Scientist: The target is translational inhibitor protein: MKSVIETKNAPSAIGPYSQAICFNGILYASGQIPINPDTGDLVENDIEKQTRQVLKNIDAVLLQAGTTKDKIVKTTIFITNINNSSQVNDIYADYFKGTIFPARSTVEVSALPKGALVEIEVIAGV

The starting design is a 66-residue minibinder: DKESDYERARITADILRIVFEYYAERLEELAENADKLSPEEQVERARNIIESMVDAAARILERALQ

How does it sit on the target?

Colleague: Its two helices have no reliable placement there. All the structures and binding outcomes here are computed predictions, and none has been measured.

Scientist: What does R63N do, in the binder's second helix?

Colleague: With the placement uncertain, R63 has no contacts to trust. The modelled interface is essentially unchanged, and the asparagine variant is no better anchored. The starting design remains the parent, the best design so far, on which each variant is built.

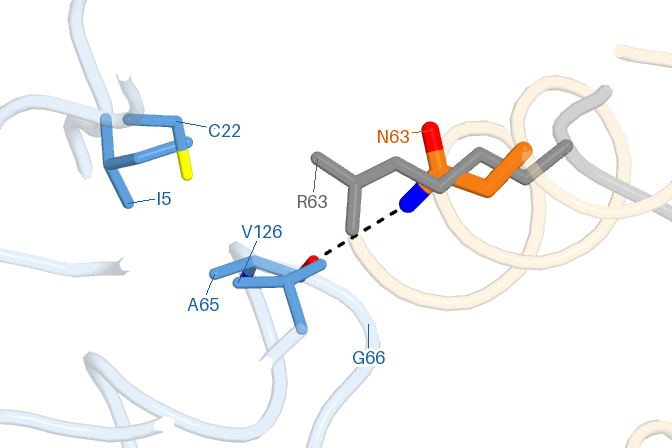
Binder R63N near target A65, G66 and V126, with the old side chain gray, the new one orange and target residues blue. Each close-up shows one of several predicted models, with close polar atoms joined by dashes; the text follows the consensus of the predictions, so the two can differ.

Scientist: And A56V, on the same helix?

Colleague: A56 likewise has no dependable partner. This variant is expected to be a weaker binder. Its placement stays unresolved, so contacts cannot explain why.

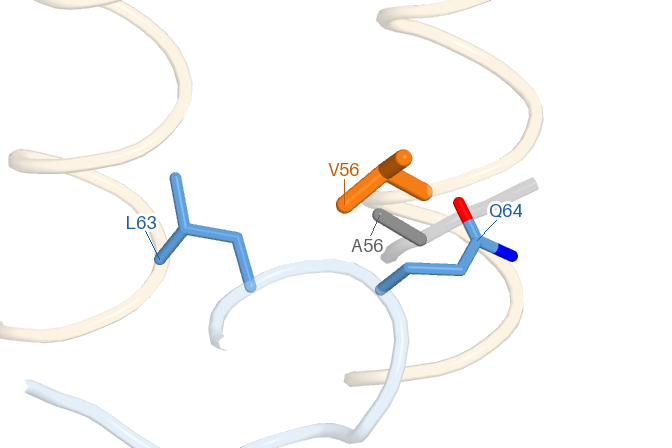
Binder A56V beside target L63 and Q64.

Scientist: What about I15A/Y22F/A56S?

Colleague: I15 and Y22 lie in the first helix and, like A56, have no established contacts. The modelled interface improves greatly, and this becomes the parent. F22 rests against target K56, D59, A60 and L63. S56 contacts target L63 and hydrogen-bonds to its backbone, while A15 grazes target T68. Removing the ring's hydroxyl may suit the nonpolar patch around A60 and L63, and serine adds a small hydrogen-bond donor, but no substitution can be credited alone.

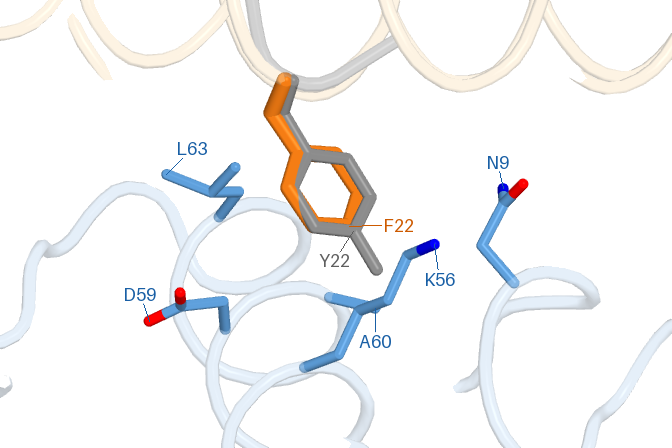
Binder Y22F among target K56, D59, A60 and L63.

Scientist: How does I11E/R45K/R63N compare with that parent?

Colleague: I11 has no consistent contact, and R45, in the second helix, brushes target D38. R63 hydrogen-bonds to the target's A65 backbone and lies against G66 and V126. Predicted binding is about the same, so the parent stays. E11 remains unengaged, K45 bonds to the target backbone at D38, and N63 does so at A65 and G66. Binder N48 also meets target K8. The new contacts may simply offset the lost packing.

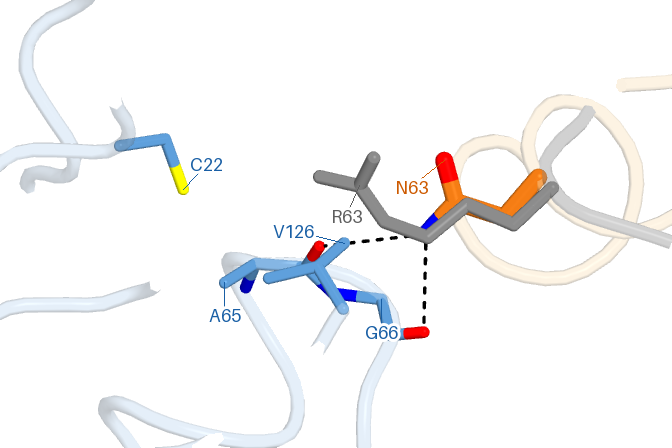
Binder R63N with target C22, A65, G66 and V126.

Scientist: What happens with F22N?

Colleague: It replaces the ring covering target K56, D59, A60 and L63. The modelled interface deteriorates sharply, and the binder loses its defined placement. A short polar amide probably cannot replace a broad nonpolar surface against this target helix.

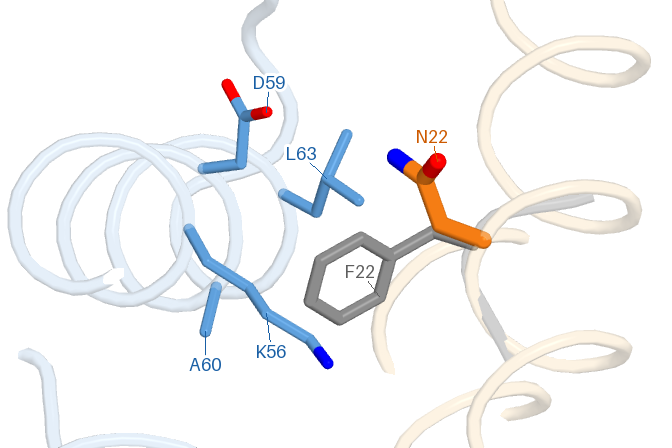
Binder F22N, laid onto the parent's pose, with target K56, D59, A60 and L63.

Scientist: And I49F?

Colleague: I49, in the second helix, only skims target N9. The variant is expected to be a weaker binder, even though F49 presses more fully against N9. A large hydrophobic ring may be a poor partner for that polar loop residue.

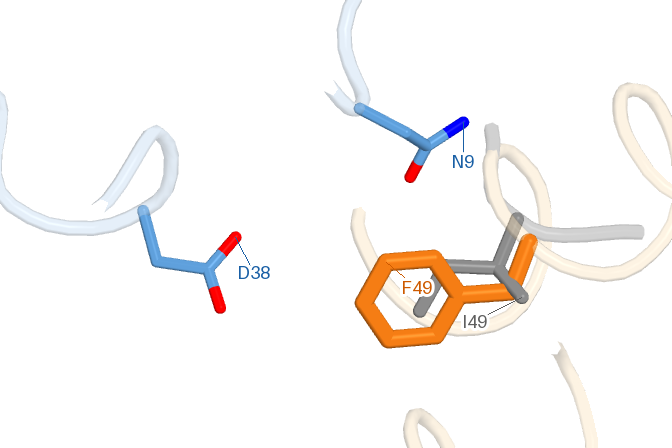
Binder I49F near target N9 and D38.

Scientist: What does R59W do?

Colleague: R59 lies along target A65 and G66, where a helix runs into a loop. A much weaker binder is expected, with no dependable docking arrangement. The rigid indole may not fit where a flexible arginine can.

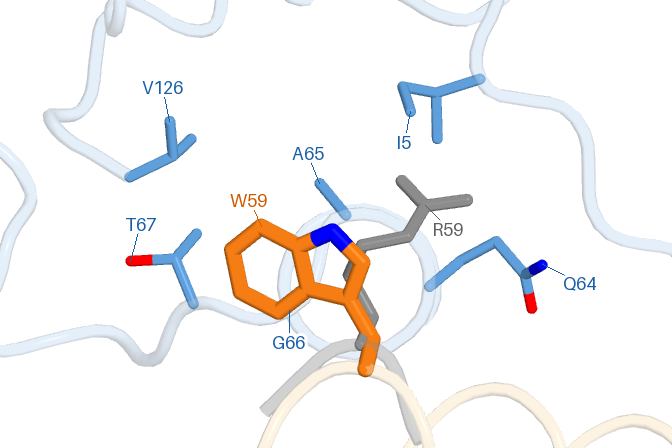
Binder R59W, laid onto the parent's pose, near target Q64, A65 and G66.

Scientist: How about Y23Q/E29Y, in the first helix?

Colleague: Y23 leans on target N9. E29 forms a salt bridge with target K56, though it also sits near the like-charged D38. The modelled interface deteriorates severely, and the placement becomes uncertain. Losing the bridge or the ring could outweigh any relief of repulsion, but their effects cannot be separated.

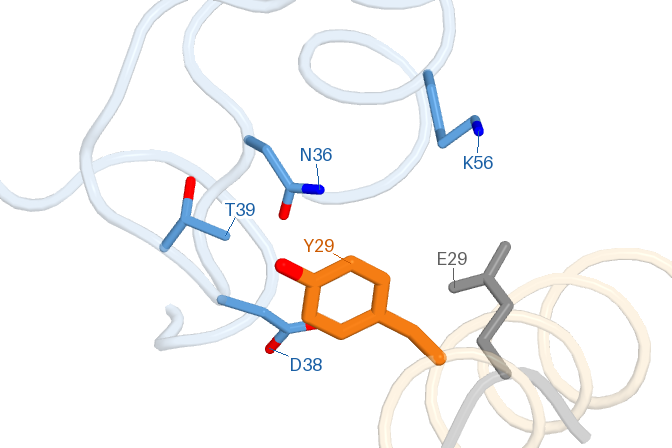
Binder E29Y with target N36, D38, T39 and K56.

Scientist: And S52N?

Colleague: S52, in the second helix, hydrogen-bonds to target N9. This is expected to be a far weaker binder. N52 bonds to target T7 instead, while binder R45 gains packing and a salt bridge with target D38, and binder N48 meets target K8. Those additions do not compensate, suggesting that serine's small size or its bond to N9 matters.

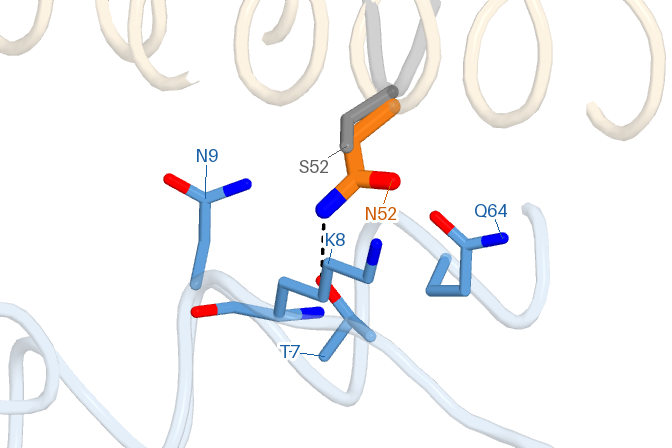
Binder S52N beside target T7, K8 and N9.

Scientist: What about Y23T?

Colleague: This removes the ring resting on target N9, and the modelled interface deteriorates. T23 has no lasting contact. Binder F22 and R26 now lie against N9, and R45 against target D38, while binder R63 loses its packing on target G66. The interface seems to shift, and threonine's branched side chain may also suit the helix less well.

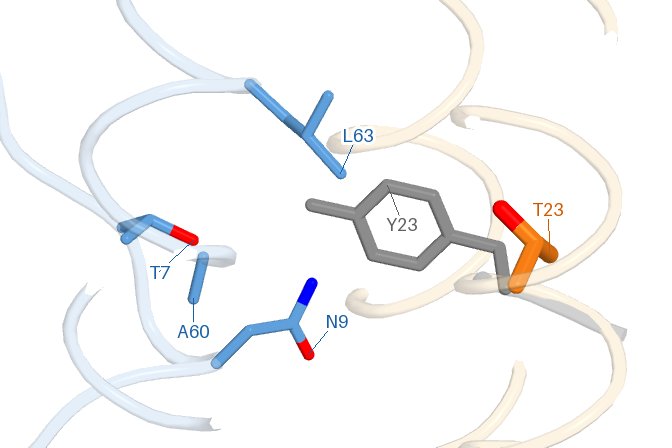
Binder Y23T near target T7, N9, A60 and L63.

Scientist: What comes of F22T/R59M/I60H?

Colleague: F22 covers the target patch around A60 and L63, R59 meets target A65 and G66, and I60 also rests on G66. The variant is expected to be a much weaker binder, and it cannot be placed reliably. Losing the ring might suffice, judging by F22N, but the other substitutions may contribute.

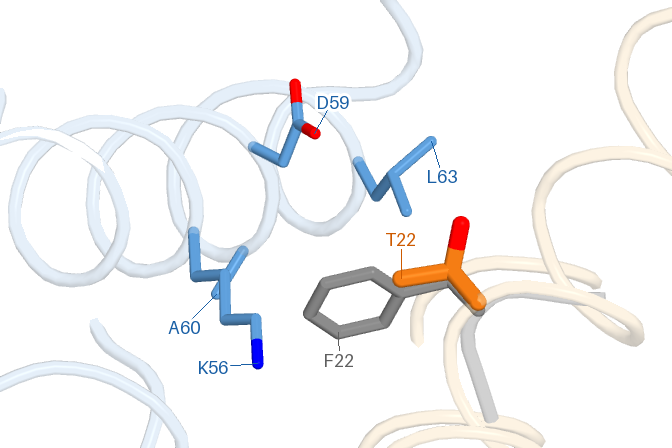
Binder F22T with target K56, D59, A60 and L63.

Scientist: And R26N?

Colleague: From the first helix, R26 hydrogen-bonds to target N9 and forms a salt bridge with D38. The modelled interface deteriorates. N26 only just reaches target N9 and K56, although binder R45 takes over both polar interactions. Asparagine may cover this spot too poorly.

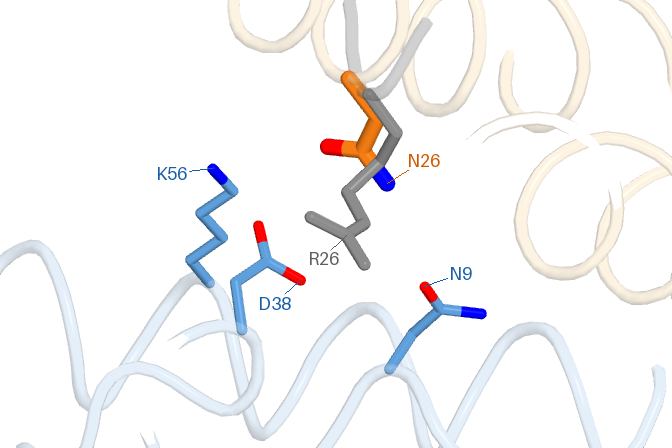
Binder R26N facing target N9, D38 and K56.

Scientist: What about R26L instead?

Colleague: It gives up the same two interactions, and predicted binding holds about level, so the parent stays. L26 nestles against target N9, binder R45 again takes over the bonds to N9 and D38, and binder Y23 loses its N9 packing. Since R45 steps in for both variants, leucine's packing or greater helix preference may explain the difference. A charge at binder position 26 appears dispensable.

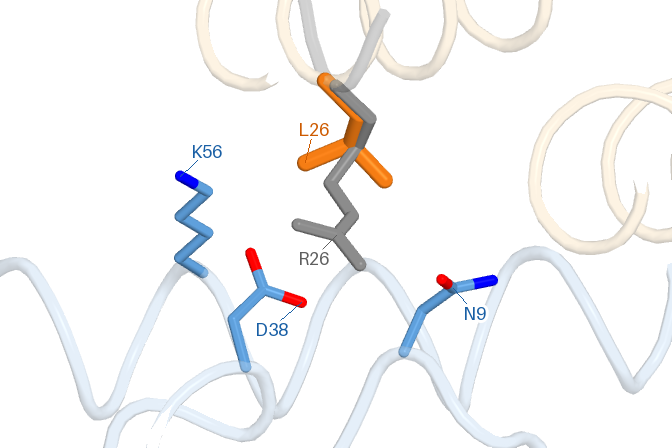
Binder R26L facing target N9, D38 and K56.

Scientist: How does V19T/R59Q fare?

Colleague: V19, in the first helix, grazes target L63, while R59 lies over target A65 and G66. The modelled interface deteriorates greatly, leaving no trustworthy placement. Every variant replacing R59 shares that result, which points toward the arginine, though T19 may also cost something.

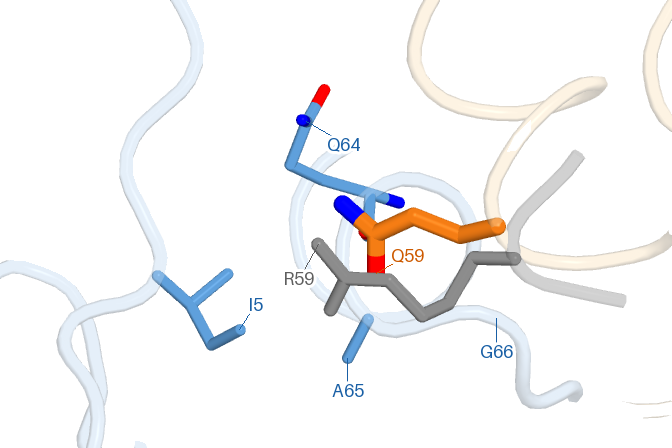
Binder R59Q near target I5, Q64, A65 and G66.

Scientist: And I60N/R63F?

Colleague: Both original residues contact target G66, and R63 also meets V126 and bonds to the A65 backbone. A far weaker binder is expected, again without a settled position. Phenylalanine's side chain cannot donate that hydrogen bond, and asparagine removes hydrophobic bulk at binder position 60. Either could be responsible.

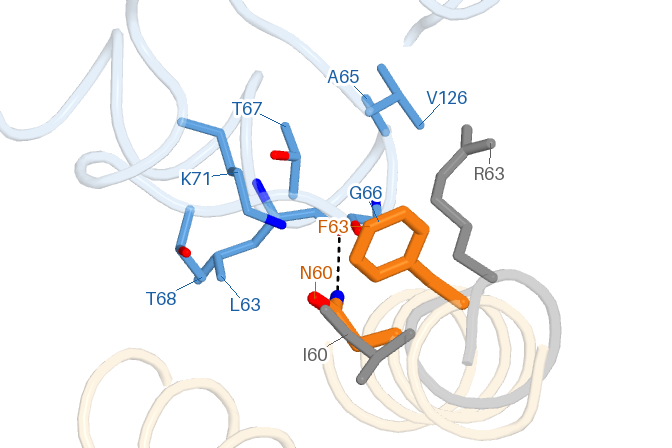
Binder I60N/R63F around target A65, G66, T68 and V126.

Scientist: What does D55T/R63N do?

Colleague: D55, in the second helix, lightly touches target Q64, and R63 has the contacts just described. The modelled interface improves, and both substitutions pass into the new parent. T55 still only brushes Q64, N63 hydrogen-bonds to the target's G66 backbone, and binder R45 gains packing on target D38. Earlier variants containing R63N are neutral, so removing the charge at 55 may help, but D55T never appears alone.

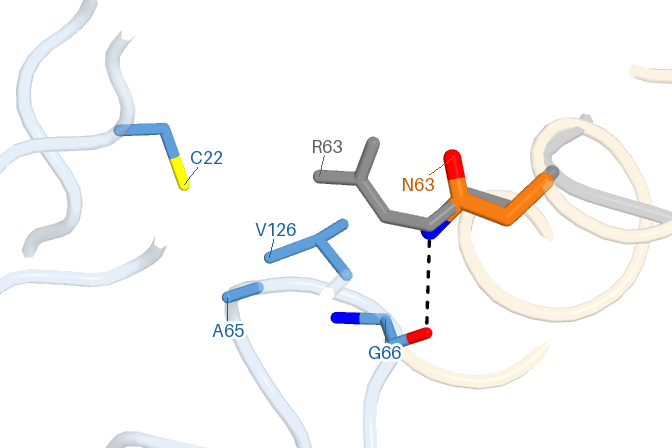
Binder R63N beside target C22, A65, G66 and V126.

Scientist: And D5P?

Colleague: D5 sits early in the first helix with no persistent target contact. The modelled interface is much the same, and the parent is retained. P5 is also away from the target, and proline is probably tolerated so near the helix's start.

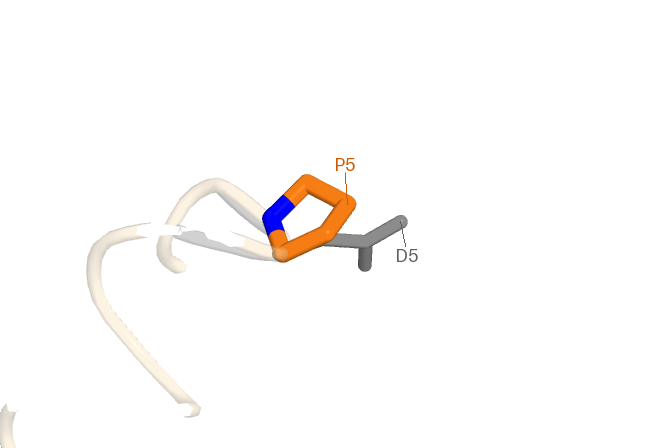
Binder D5P, with no target residue close enough to draw.

Scientist: What about V19A?

Colleague: V19 makes only glancing contact with target L63. The variant is expected to be a stronger binder and becomes the parent. A19 still just grazes L63, but binder N63 gains a bond to the target's A65 backbone and packing against V126. Binder F22, Y23 and R45 lose packing on target K56, N9 and D38, respectively. Small, helix-favoring alanine may let the binder settle differently, though the local contact does not explain the gain.

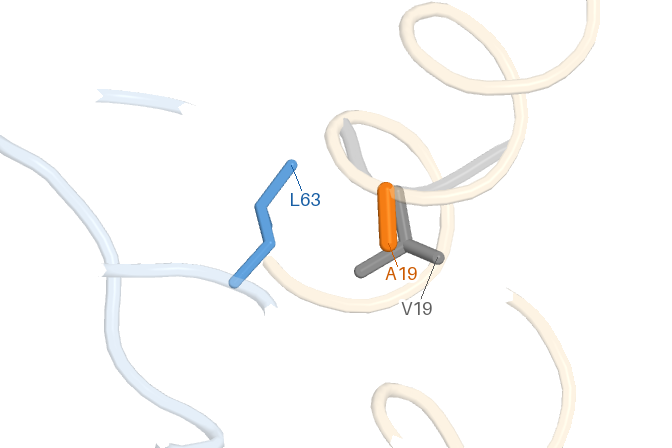
Binder V19A beside target L63.

Scientist: Which design comes out best overall?

Colleague: The one carrying I15A/V19A/Y22F/D55T/A56S/R63N. It has a confidently modelled interface and is expected to be a much stronger binder than the start. Its sequence is: DKESDYERARITADALRIAFEFYAERLEELAENADKLSPEEQVERARNIIESMVTSAARILENALQ

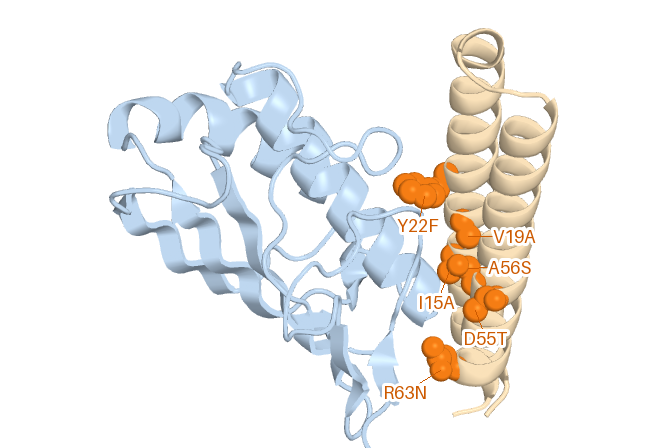
The final complex, with the target pale blue, the binder pale orange and side chains that differ from the start as orange spheres.

Scientist: So what does this target want from a binder?

Colleague: The predictions favor a nonpolar ring, binder F22, over target D59, A60 and L63, with binder I18 and I60 against target T68 and G66. They also favor compact hydrogen-bonding side chains: binder S52 to target N9, S56 to the target's L63 backbone, and N63 to its A65 and G66 backbone. Binder R59 is best kept, lying on target A65 and bonding to the Q64 backbone.

Complementary charges complete the modelled interface, with binder E25 and E29 pairing with target K56, and binder R26 and R45 with target D38. Leucine is tolerated at binder position 26, and alanine is preferred to valine at 19. On the binder, the predictions argue against small polar residues at 22, threonine at 23, asparagine at 26 or 52, and bulky aromatics at 49 or 59.